# Interface mutations in an antibody Fv against a Flavobacteriaceae phosphoribosylpyrophosphate synthetase

The starting design is an antibody Fv modelled across several strands and loops of its target, phosphoribosylpyrophosphate synthetase from Flavobacteriaceae. Nothing here is measured in the laboratory: the structures are predictions, and each effect is judged from the computed interface.

Target sequence: MILSSHKTILEDIQIAKENGFAVDFLFKDNIIYDRATNKGYTKNDCVLVEYCRYEGLNDPSDVSILFLIACDDGIKGCLSNNYGIYADIDLMQFALSLRSQYQESS

Starting design: VH: EVQLVQSGAEVKKPGASVKVSCKASGYTFDDYQIHWVRQAPGQGLEWIGGITPGAGTTIYRRKFQGRVTMTADTSTSTVYMELSSLRSEDTAVYYCARRIHLRLDYWGQGTLVTVSS VL: DVQVTQSPSSLSASVGDRVTITCRSSQSLLFLNPINRLSWYLHKPGKAPQLLIYEAFNRASGVPDRFSGSGSGTDFTLTISSLQPEDFATYYCMQSLSDPLTFGQGTKVEIK

Computed backbone of the complex, before any changes:
């Protein structure tokens, strides 16, 4: 496991990039996009590797979540969302509907 | 029931272009990539490329780059593959297939393209 | 490019025989244990290819349990435990580790 709730989301994004999750994903209309190439991936093109929640220091309702995602063409990257009252519900449903490698390992 | 129905056989001369259609039904079209695979006479299966219909993004095998164009029409749930500058070695049966993760789970019936003088 | 090589190129067998086909990859196909980026297809002339096995082990929907897959890393096997008349066809393995997707050269299973 790469992520830890004892770190900030920014620290873990940097650690994830150092561990090969270098793509920054953008979510739009139930597709994630590689920001650098603009290639789009559906929920059936990717696997959820890991995720972690992070608390906001100034506002307990300002919670973030980071998803580490691996796509079938071999790219890996990060997708983030606010969590709680500011969450993008469609993004959350997209990320949590992905096939999880931990389900396969358990 | 998932189905991929392709357009009919084509006979072309060298230097022409061909456009093969693949109409999908029985599933949410925008949730899956469509890939194209061909088989020349006496040969094995050869991957050509794929398209993500909802995004319009494509990936092509390098040997076809510049000669192949894939497009999608979400209103008709149809993918098109156009191959230009045809040569005799492009004679093959062309298949579309739906990709889910690491596999091609449903295939069209195939379209024979014959390139002859 | 990642290459996969099948063995044998063809074989002759009778109904009821156990058939084994191997596929060897130029690189490890292991993604995350136990997930291997390998699938098996059946193809008859005049018909569409049919997915049999994905991720080395898993039978696709509607595939009879006489078909099984095994292996990990670079070496994979498709086994047909008791060959049926409808099983005479050409079989292909495919790697999906990276683009381009590549198929083995095929193994033709013929009636003896």
């Amino acid at each position: 496991m790469i992520l830890s709730s004892h770190k900030t989301i920014l620290e873990d994004i940097q650690i994830a990039k150092e561990n090969g999750f270098a793509v920054d994903f953008l979510f739009k209309d139930n597709i994630i996009y590689d920001r650098a190439t603009n290639k789009g991936y559906t929920k059936n093109d990717c696997v959820l590797v890991e995720y972690c929640r992070y608390e906001g220091l100034n506002d307990p309702s300002d919670v973030s979540i980071l998803f580490l995602i691996a796509c079938d063409d071999g790219i890996k990257g990060c997708l983030s969302n606010n969590y709680g009252i500011y969450a993008d519900i469609d993004l959350m449903q997209f990320a949590l509907s992905l096939r999880s490698q931990y389900q396969e390992s358990s | 029931e998932v189905q991929l129905v392709q357009s009919g056989a084509e006979v072309k001369k060298p230097g022409a272009s061909v456009k093969v259609s693949c109409k999908a039904s029985g599933y949410t079209f925008d949730d899956y990539q469509i890939h194209w695979v061909r088989q020349a006479p006496g040969q094995g299966l050869e991957w050509i490329g794929g398209i993500t219909p909802g995004a319009g993004t494509t990936i092509y095998r390098r040997k076809f780059q510049g000669r192949v164009t894939m497009t999608a029409d979400t209103s008709t749930s149809t993918v098109y593959m156009e191959l230009s500058s045809l040569r005799s070695e492009d004679t093959a049966v062309y298949y579309c297939a739906r990709r889910i993760h690491l596999r091609l789970d449903y295939w069209g019936q195939g379209t024979l393209v014959t390139v002859s003088s | 490019d990642v290459q996969v090589t099948q063995s044998p190129s063809s074989l002759s067998a009778s109904v009821g025989d156990r058939v084994t086909i191997t596929c060897r990859s130029s690189q490890s196909l292991l993604f995350l244990n136990p997930i291997n980026r390998l699938s098996w297809y059946l193809h008859k002339p005049g018909k569409a290819p049919q997915l049999l096995i994905y991720e080395a082990f898993n039978r696709a929907s509607g595939v009879p349990d006489r078909f099984s897959g095994s292996g990990s890393g670079t070496d994979f096997t498709l086994t047909i435990s008791s060959l049926q008349p409808e099983d005479f066809a050409t079989y292909y393995c495919m790697q999906s580790l990276s683009d381009p997707l590549t198929f083995g050269q095929g193994t033709k299973v013929e009636i003896k």

Numbering is sequential along each chain. Heavy CDR1 and CDR3 meet the target loop from Thr42 to Asp45, with CDR3 also reaching target Asp72 and Arg99. Heavy CDR2 lies against the strands bearing target Tyr33, Lys39 and Gly40. Light CDR1 sits by target Ala70 and Gln101, and light Glu55 forms a salt bridge with target Arg99. Each design is compared with the parent sequence, the best one up to that point.

## Heavy CDR2 and light CDR1

Mutating heavy Thr57 to Ser gives a design that is predicted to bind better. Serine keeps the hydrogen bond to the backbone of target Gly40 but gives up the packing against target Lys39, and light Phe31 loses contact with target Ala70. These losses do not explain the gain. Heavy Ser57 enters the parent sequence.

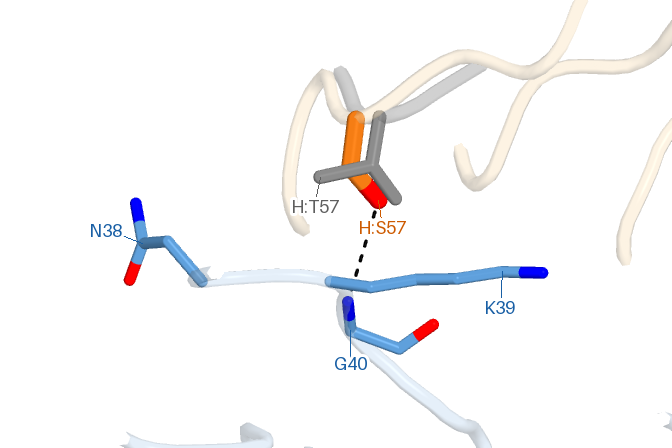
Heavy Thr57 (gray) to Ser (orange), beside target Asn38, Lys39 and Gly40 (blue). The close-ups each come from a single predicted structure, whose polar contacts are dashed; only those that persist from model to model count as bonds in the text.

Light Leu32 to Asp comes out ahead in the prediction and is carried forward. Leucine only grazes target Val47, Ala70 and Gln101, while aspartate finds no lasting partner, and light Arg37 loses its contacts with target Asp72. A charged side chain may suit a poorly buried position, but no new contact accounts for the result.

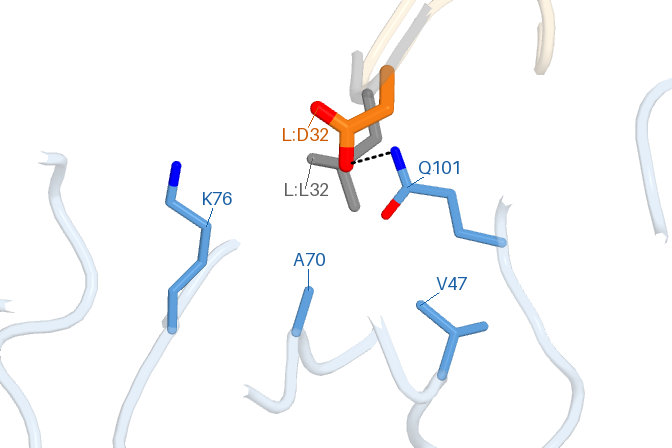
Light Leu32 to Asp, with target Val47, Ala70, Lys76 and Gln101.

## Around target Asn44 and the neighboring strands

Together, heavy Tyr32 to Gln and heavy Ala55 to Tyr are strongly disfavored by the calculation. In the parent sequence, heavy Tyr32 rests on target Asn44 and heavy Ala55 fits against target Ile31 and Tyr33. The variant cannot be placed reliably on the target, so its contacts are unknown. Removing one ring or crowding in another could be responsible, and neither mutation is kept.

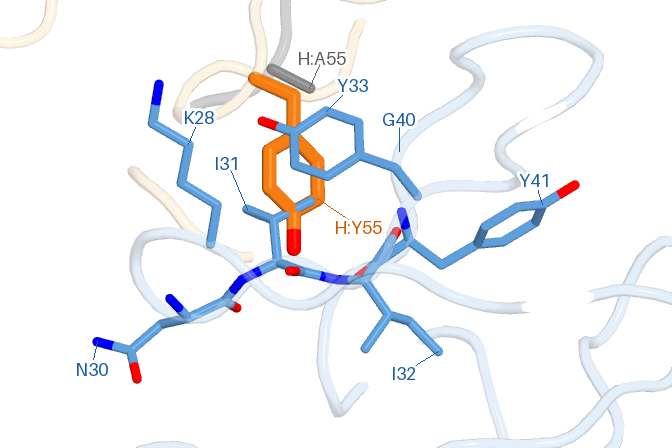
Heavy Ala55 to Tyr, overlaid on the pose of the parent sequence, near target Ile31, Tyr33 and Gly40.

With heavy Ile100 to Leu and light Ile35 to Trp, the Fv is expected to be a stronger binder. Either heavy side chain lies against target Asn44. Light Ile35 scarcely reaches target Arg99, whereas tryptophan spreads over target Val47, Arg99 and Gln101, and light Asn33 now meets that glutamine too. The broad indole plausibly fills unused space, although the two effects are not separated. Both mutations join the parent sequence.

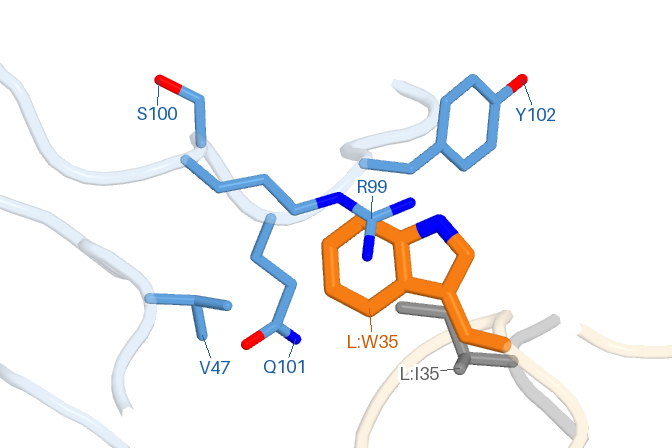
Light Ile35 to Trp, with target Val47, Arg99 and Gln101.

The design combining heavy Thr52 to Val with heavy Leu100 to Arg is predicted to bind worse and is set aside. Valine stays against target Gly40 but lacks the hydroxyl that bonds to its backbone, and arginine makes only glancing contact with target Asn44, where leucine packs. Heavy Ala55 also leaves target Ile31, and light Asp99 loses a salt bridge to target Lys39. Either mutation could contribute.

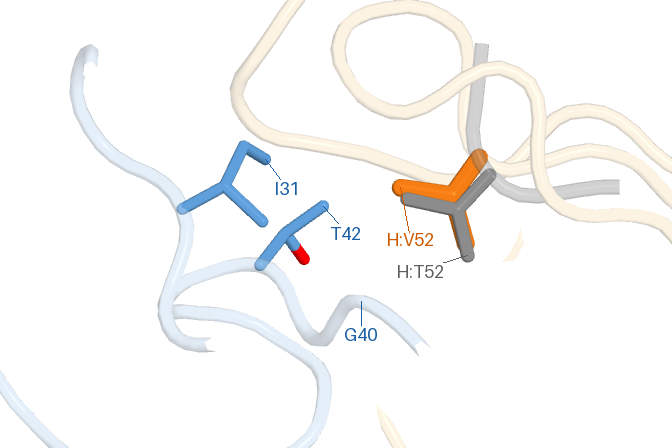
Heavy Thr52 to Val, with target Ile31, Gly40 and Thr42.

## Heavy CDR3 and the surface around target Asp72

Heavy Ala55 to Val, paired with heavy His101 to Tyr, comes out far behind in the prediction. Valine adds target Gly40 to alanine's contacts, while heavy Thr52 loses its hold on that glycine. Tyrosine preserves the backbone hydrogen bond with target Asn44 but loses histidine's other hydrogen bonds, to target Asn44 and Asp72, and shifts from target Arg99 toward Val47 and Cys71. Heavy Gln33 and Arg99 gain bonds to target Asp72, apparently without compensating. Extra bulk at either site may disturb the fit, and the parent sequence stands.

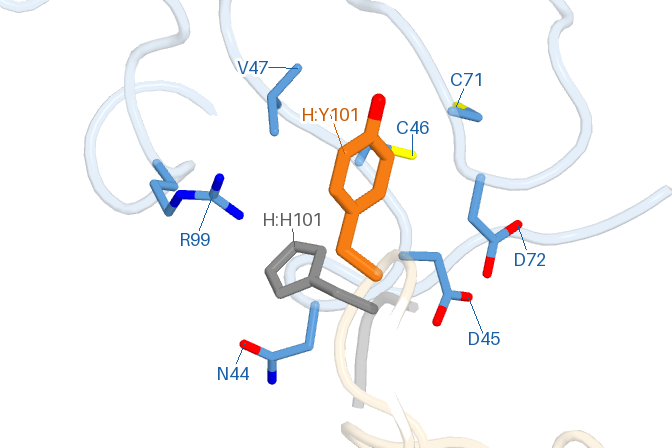
Heavy His101 to Tyr, with target Asn44, Val47, Cys71, Asp72 and Arg99.

Combining heavy His101 to Arg with light Asp32 to Leu is predicted to be very harmful, and neither is retained. In the parent sequence, the histidine nestles among target Asn44, Asp45, Cys46, Asp72 and Arg99, while light Asp32 now has a salt bridge to target Lys76 and a backbone hydrogen bond to target Gln101. No trustworthy binding geometry emerges for the variant. A long cation might fit poorly beside target Arg99, but the cause remains uncertain.

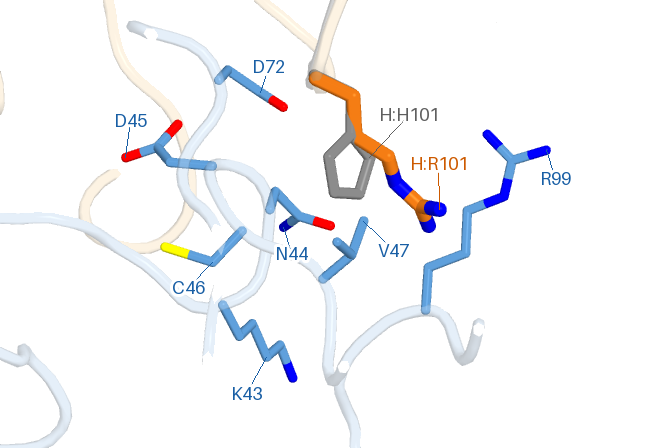
Heavy His101 to Arg, with target Asn44, Asp45, Asp72 and Arg99.

Heavy Leu100 to Ile, a reversion, and heavy Leu102 to Gly are jointly favored by the calculation, and both pass into the parent sequence. Isoleucine maintains the contact with target Asn44. Glycine trades leucine's packing against target Asp72 for a backbone hydrogen bond to it, perhaps because the main chain can approach more closely. Light Phe31 settles onto target Val47, Ala70 and Cys71, although heavy His101 loses its side-chain hydrogen bonds. The gain cannot be assigned to either mutation alone.

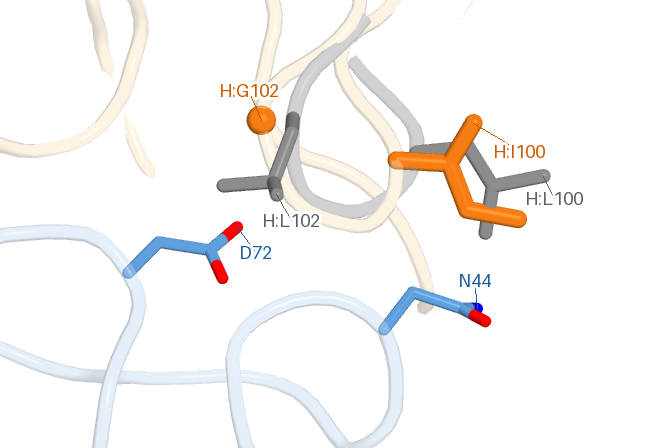
Heavy Leu100 to Ile and heavy Leu102 to Gly, with target Asn44 and Asp72.

A design carrying heavy Tyr32 to Asn and light Arg37 to His is expected to be a much weaker binder and is dropped. Asparagine merely skims target Thr42 and Asn44, in place of the ring's packing on the latter. Histidine, shorter than arginine and mostly neutral, loses the salt bridge to target Asp72. Both losses are plausible causes, and a new backbone hydrogen bond from heavy His101 to that aspartate does not appear to offset them.

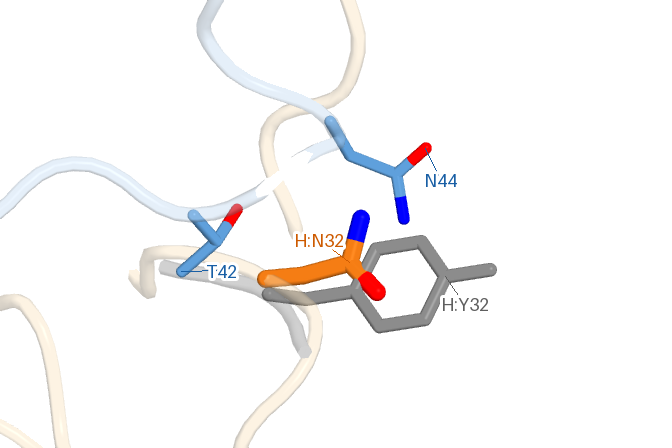
Heavy Tyr32 to Asn, with target Thr42 and Asn44.

## Light CDR1 and the loop around target Gln101

Light Pro34 to Arg leaves predicted binding about the same. Arginine keeps proline's contact with target Gln101 and adds a salt bridge to target Glu104, while light Trp35 slips off that glutamine. The changes may cancel, or an exposed ion pair may be worth little. The parent sequence is unchanged.

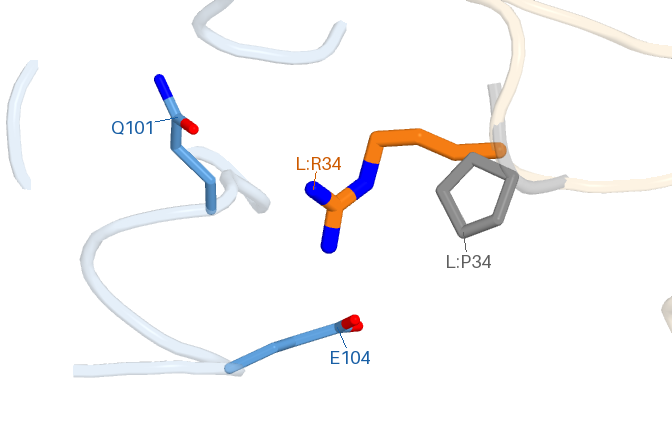
Light Pro34 to Arg, with target Gln101 and Glu104.

When light Asp32 to Leu accompanies light Pro34 to Arg, the design comes out ahead in the prediction and becomes the parent sequence. Aspartate at this stage only brushes target Val49 and Gln101. Leucine packs against target Val47, Ala70 and Gln101, bonding to the last through its backbone, and arginine bonds to the backbone of target Ser100. Light Phe31 cedes target Val47 and Cys71. Since arginine alone has little effect, the comparison points to leucine, at least in this pairing. Its earlier removal is also favored, which suggests that leucine helps only when the surrounding loop lets it pack closely.

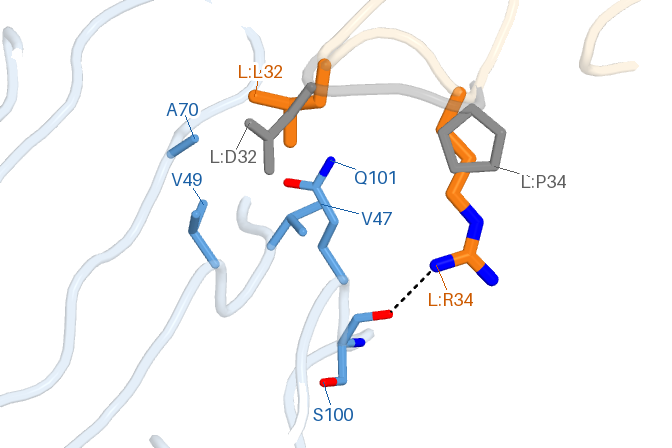
Light Asp32 to Leu and light Pro34 to Arg, with target Val47, Ala70, Ser100 and Gln101.

## The target's Lys39 to Asn44 segment and Arg99

Heavy Asp30 to Thr with heavy Ser57 to Thr is predicted to be harmless but offers no gain, so neither is adopted. Heavy position 30 remains at the fringe near target Thr42, with threonine also brushing target Ile31. At heavy position 57, both residues now touch target Lys39 and bond to the backbone of target Gly40, so either small hydroxyl side chain seems to serve in this background.

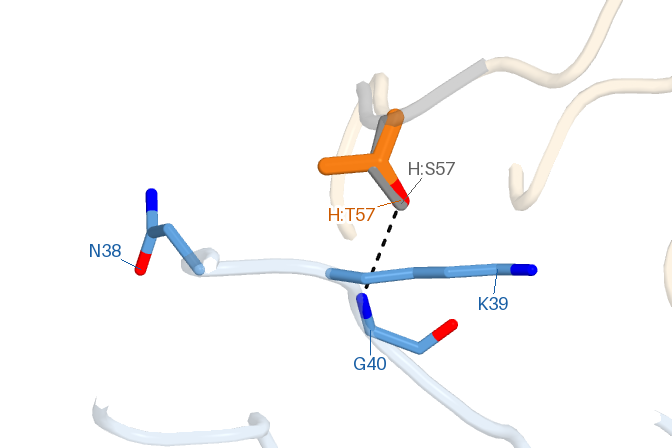
Heavy Ser57 to Thr, with target Asn38, Lys39 and Gly40.

Light Glu55 to Trp is disfavored by the calculation and is not kept. The salt bridge to target Arg99 gives way to packing on target Ser105. Heavy His101 also leaves target Arg99, gaining bonds to target Asp72 and Gln101, and light Leu32 loses target Val47. An acidic partner for the arginine appears more useful here than a large ring.

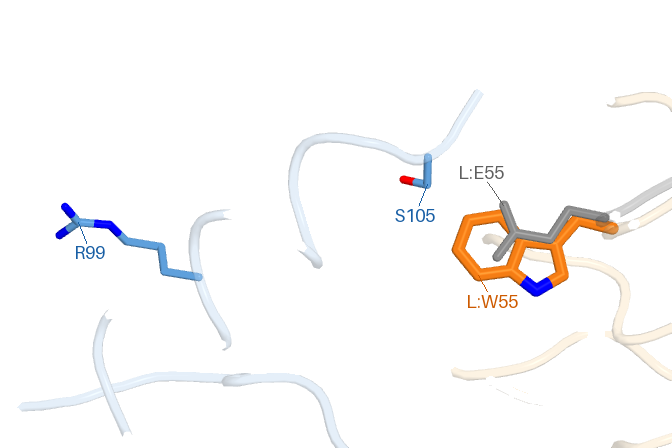
Light Glu55 to Trp, with target Arg99 and Ser105.

Changing heavy His101 to Ser is predicted to be harmful, so histidine stays. The backbone hydrogen bond with target Asn44 survives and another forms to target Asp72, but the packing against target Asn44 and Arg99 disappears. Heavy Asp31 also stops packing against target Lys43. This single mutation suggests that the imidazole supplies a fit that backbone bonds cannot replace.

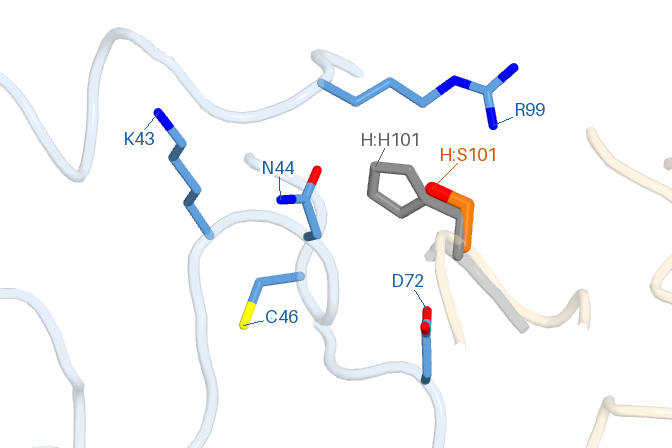
Heavy His101 to Ser, with target Lys43, Asn44, Asp72 and Arg99.

With heavy Asp31 to Tyr and light Trp35 to Val, the design is predicted to bind worse and is not carried forward. Tyrosine retains the backbone bonds to target Thr42 and Asn44 and reaches target Asn30, but forfeits the salt bridge to target Lys43. Valine loses tryptophan's contact with target Val47 and hardly reaches target Arg99 and Gln101, while light Leu32 and Arg34 lose their hydrogen bonds to the target. Lost charge pairing and lost coverage may both matter.

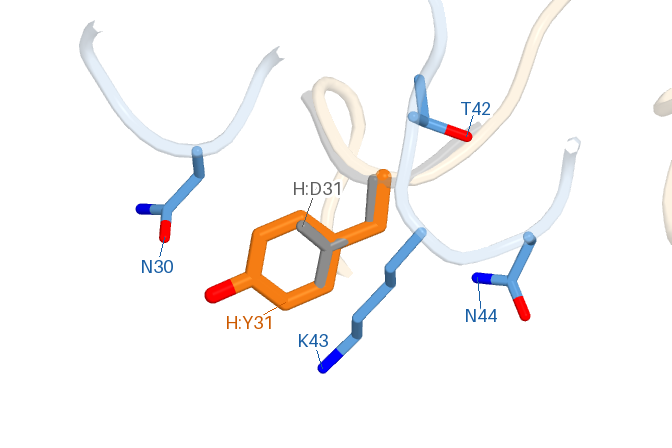
Heavy Asp31 to Tyr, with target Asn30, Thr42, Lys43 and Asn44.

## Small residues in heavy CDR2 and CDR3

Heavy Ser57 to Leu together with heavy Gly102 to Tyr falls far behind in the prediction, and both are discarded. In the parent sequence, the serine bonds to the backbone of target Gly40 and the glycine backbone bonds to target Asp72. The variant's placement is too uncertain to read contacts from. Loss of the hydroxyl and crowding near the aspartate are both possible reasons.

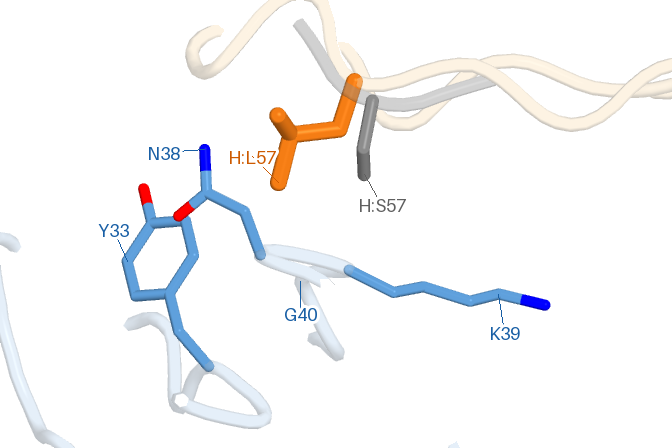
Heavy Ser57 to Leu, with target Tyr33, Lys39 and Gly40.

Heavy Gly54 to Ser comes out about level in the prediction, and glycine is retained. Both residues lie at the limit of contact with target Ile31 and Tyr33. Heavy Ala55 loses its packing on target Ile31 at no evident cost, suggesting some tolerance at this edge.

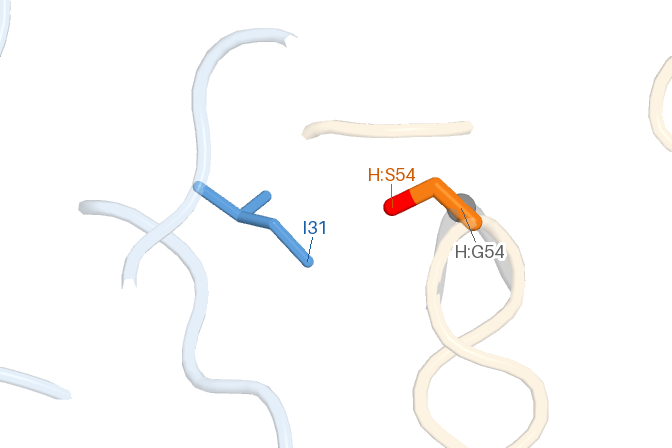
Heavy Gly54 to Ser, with target Ile31.

## The whole interface

The best design in the series is the one produced by light Asp32 to Leu with light Pro34 to Arg. It is predicted to bind far better than the starting design, with a confidently modelled interface. After the reversions, its net mutations are heavy Thr57 to Ser, heavy Leu102 to Gly, light Pro34 to Arg and light Ile35 to Trp.

Final design: VH: EVQLVQSGAEVKKPGASVKVSCKASGYTFDDYQIHWVRQAPGQGLEWIGGITPGAGSTIYRRKFQGRVTMTADTSTSTVYMELSSLRSEDTAVYYCARRIHGRLDYWGQGTLVTVSS VL: DVQVTQSPSSLSASVGDRVTITCRSSQSLLFLNRWNRLSWYLHKPGKAPQLLIYEAFNRASGVPDRFSGSGSGTDFTLTISSLQPEDFATYYCMQSLSDPLTFGQGTKVEIK

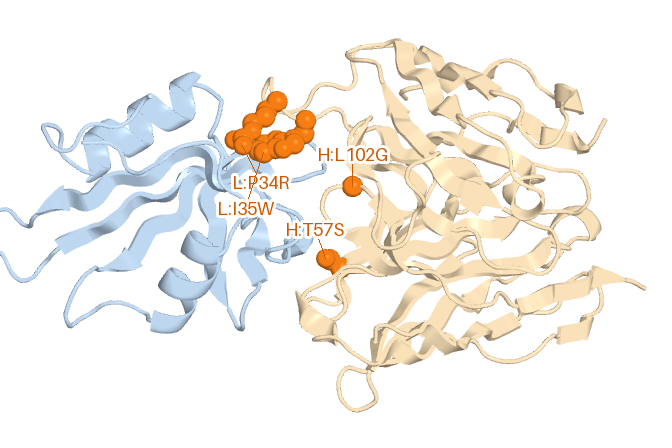
The final complex, with the target in pale blue, the binder in pale orange and side chains that differ from the start as orange spheres.

The predictions favor a heavy chain that surrounds target Asn44 with Tyr32, an aliphatic residue at 100 and His101, supported by backbone hydrogen bonds from positions 31 and 101. Along the target strands, they favor small hydroxyl side chains at heavy 52 and 57 for the backbone of target Gly40, and alanine at heavy 55. Glycine at heavy 102 offers its backbone to target Asp72.

On the light chain, the calculation favors Trp35 and, where it can pack closely, Leu32 over the patch formed by target Val47, Ala70 and Gln101. It also favors complementary charges: light Glu55 with target Arg99, light Arg37 with target Asp72, and heavy Asp31 with target Lys43.

The changes most directly disfavored are shrinking heavy His101 to serine and replacing light Glu55 with tryptophan. The predictions also argue against added bulk at heavy 55, 57, 101 or 102 and against removing the rings of heavy Tyr32 or light Trp35, although that evidence comes from paired mutations.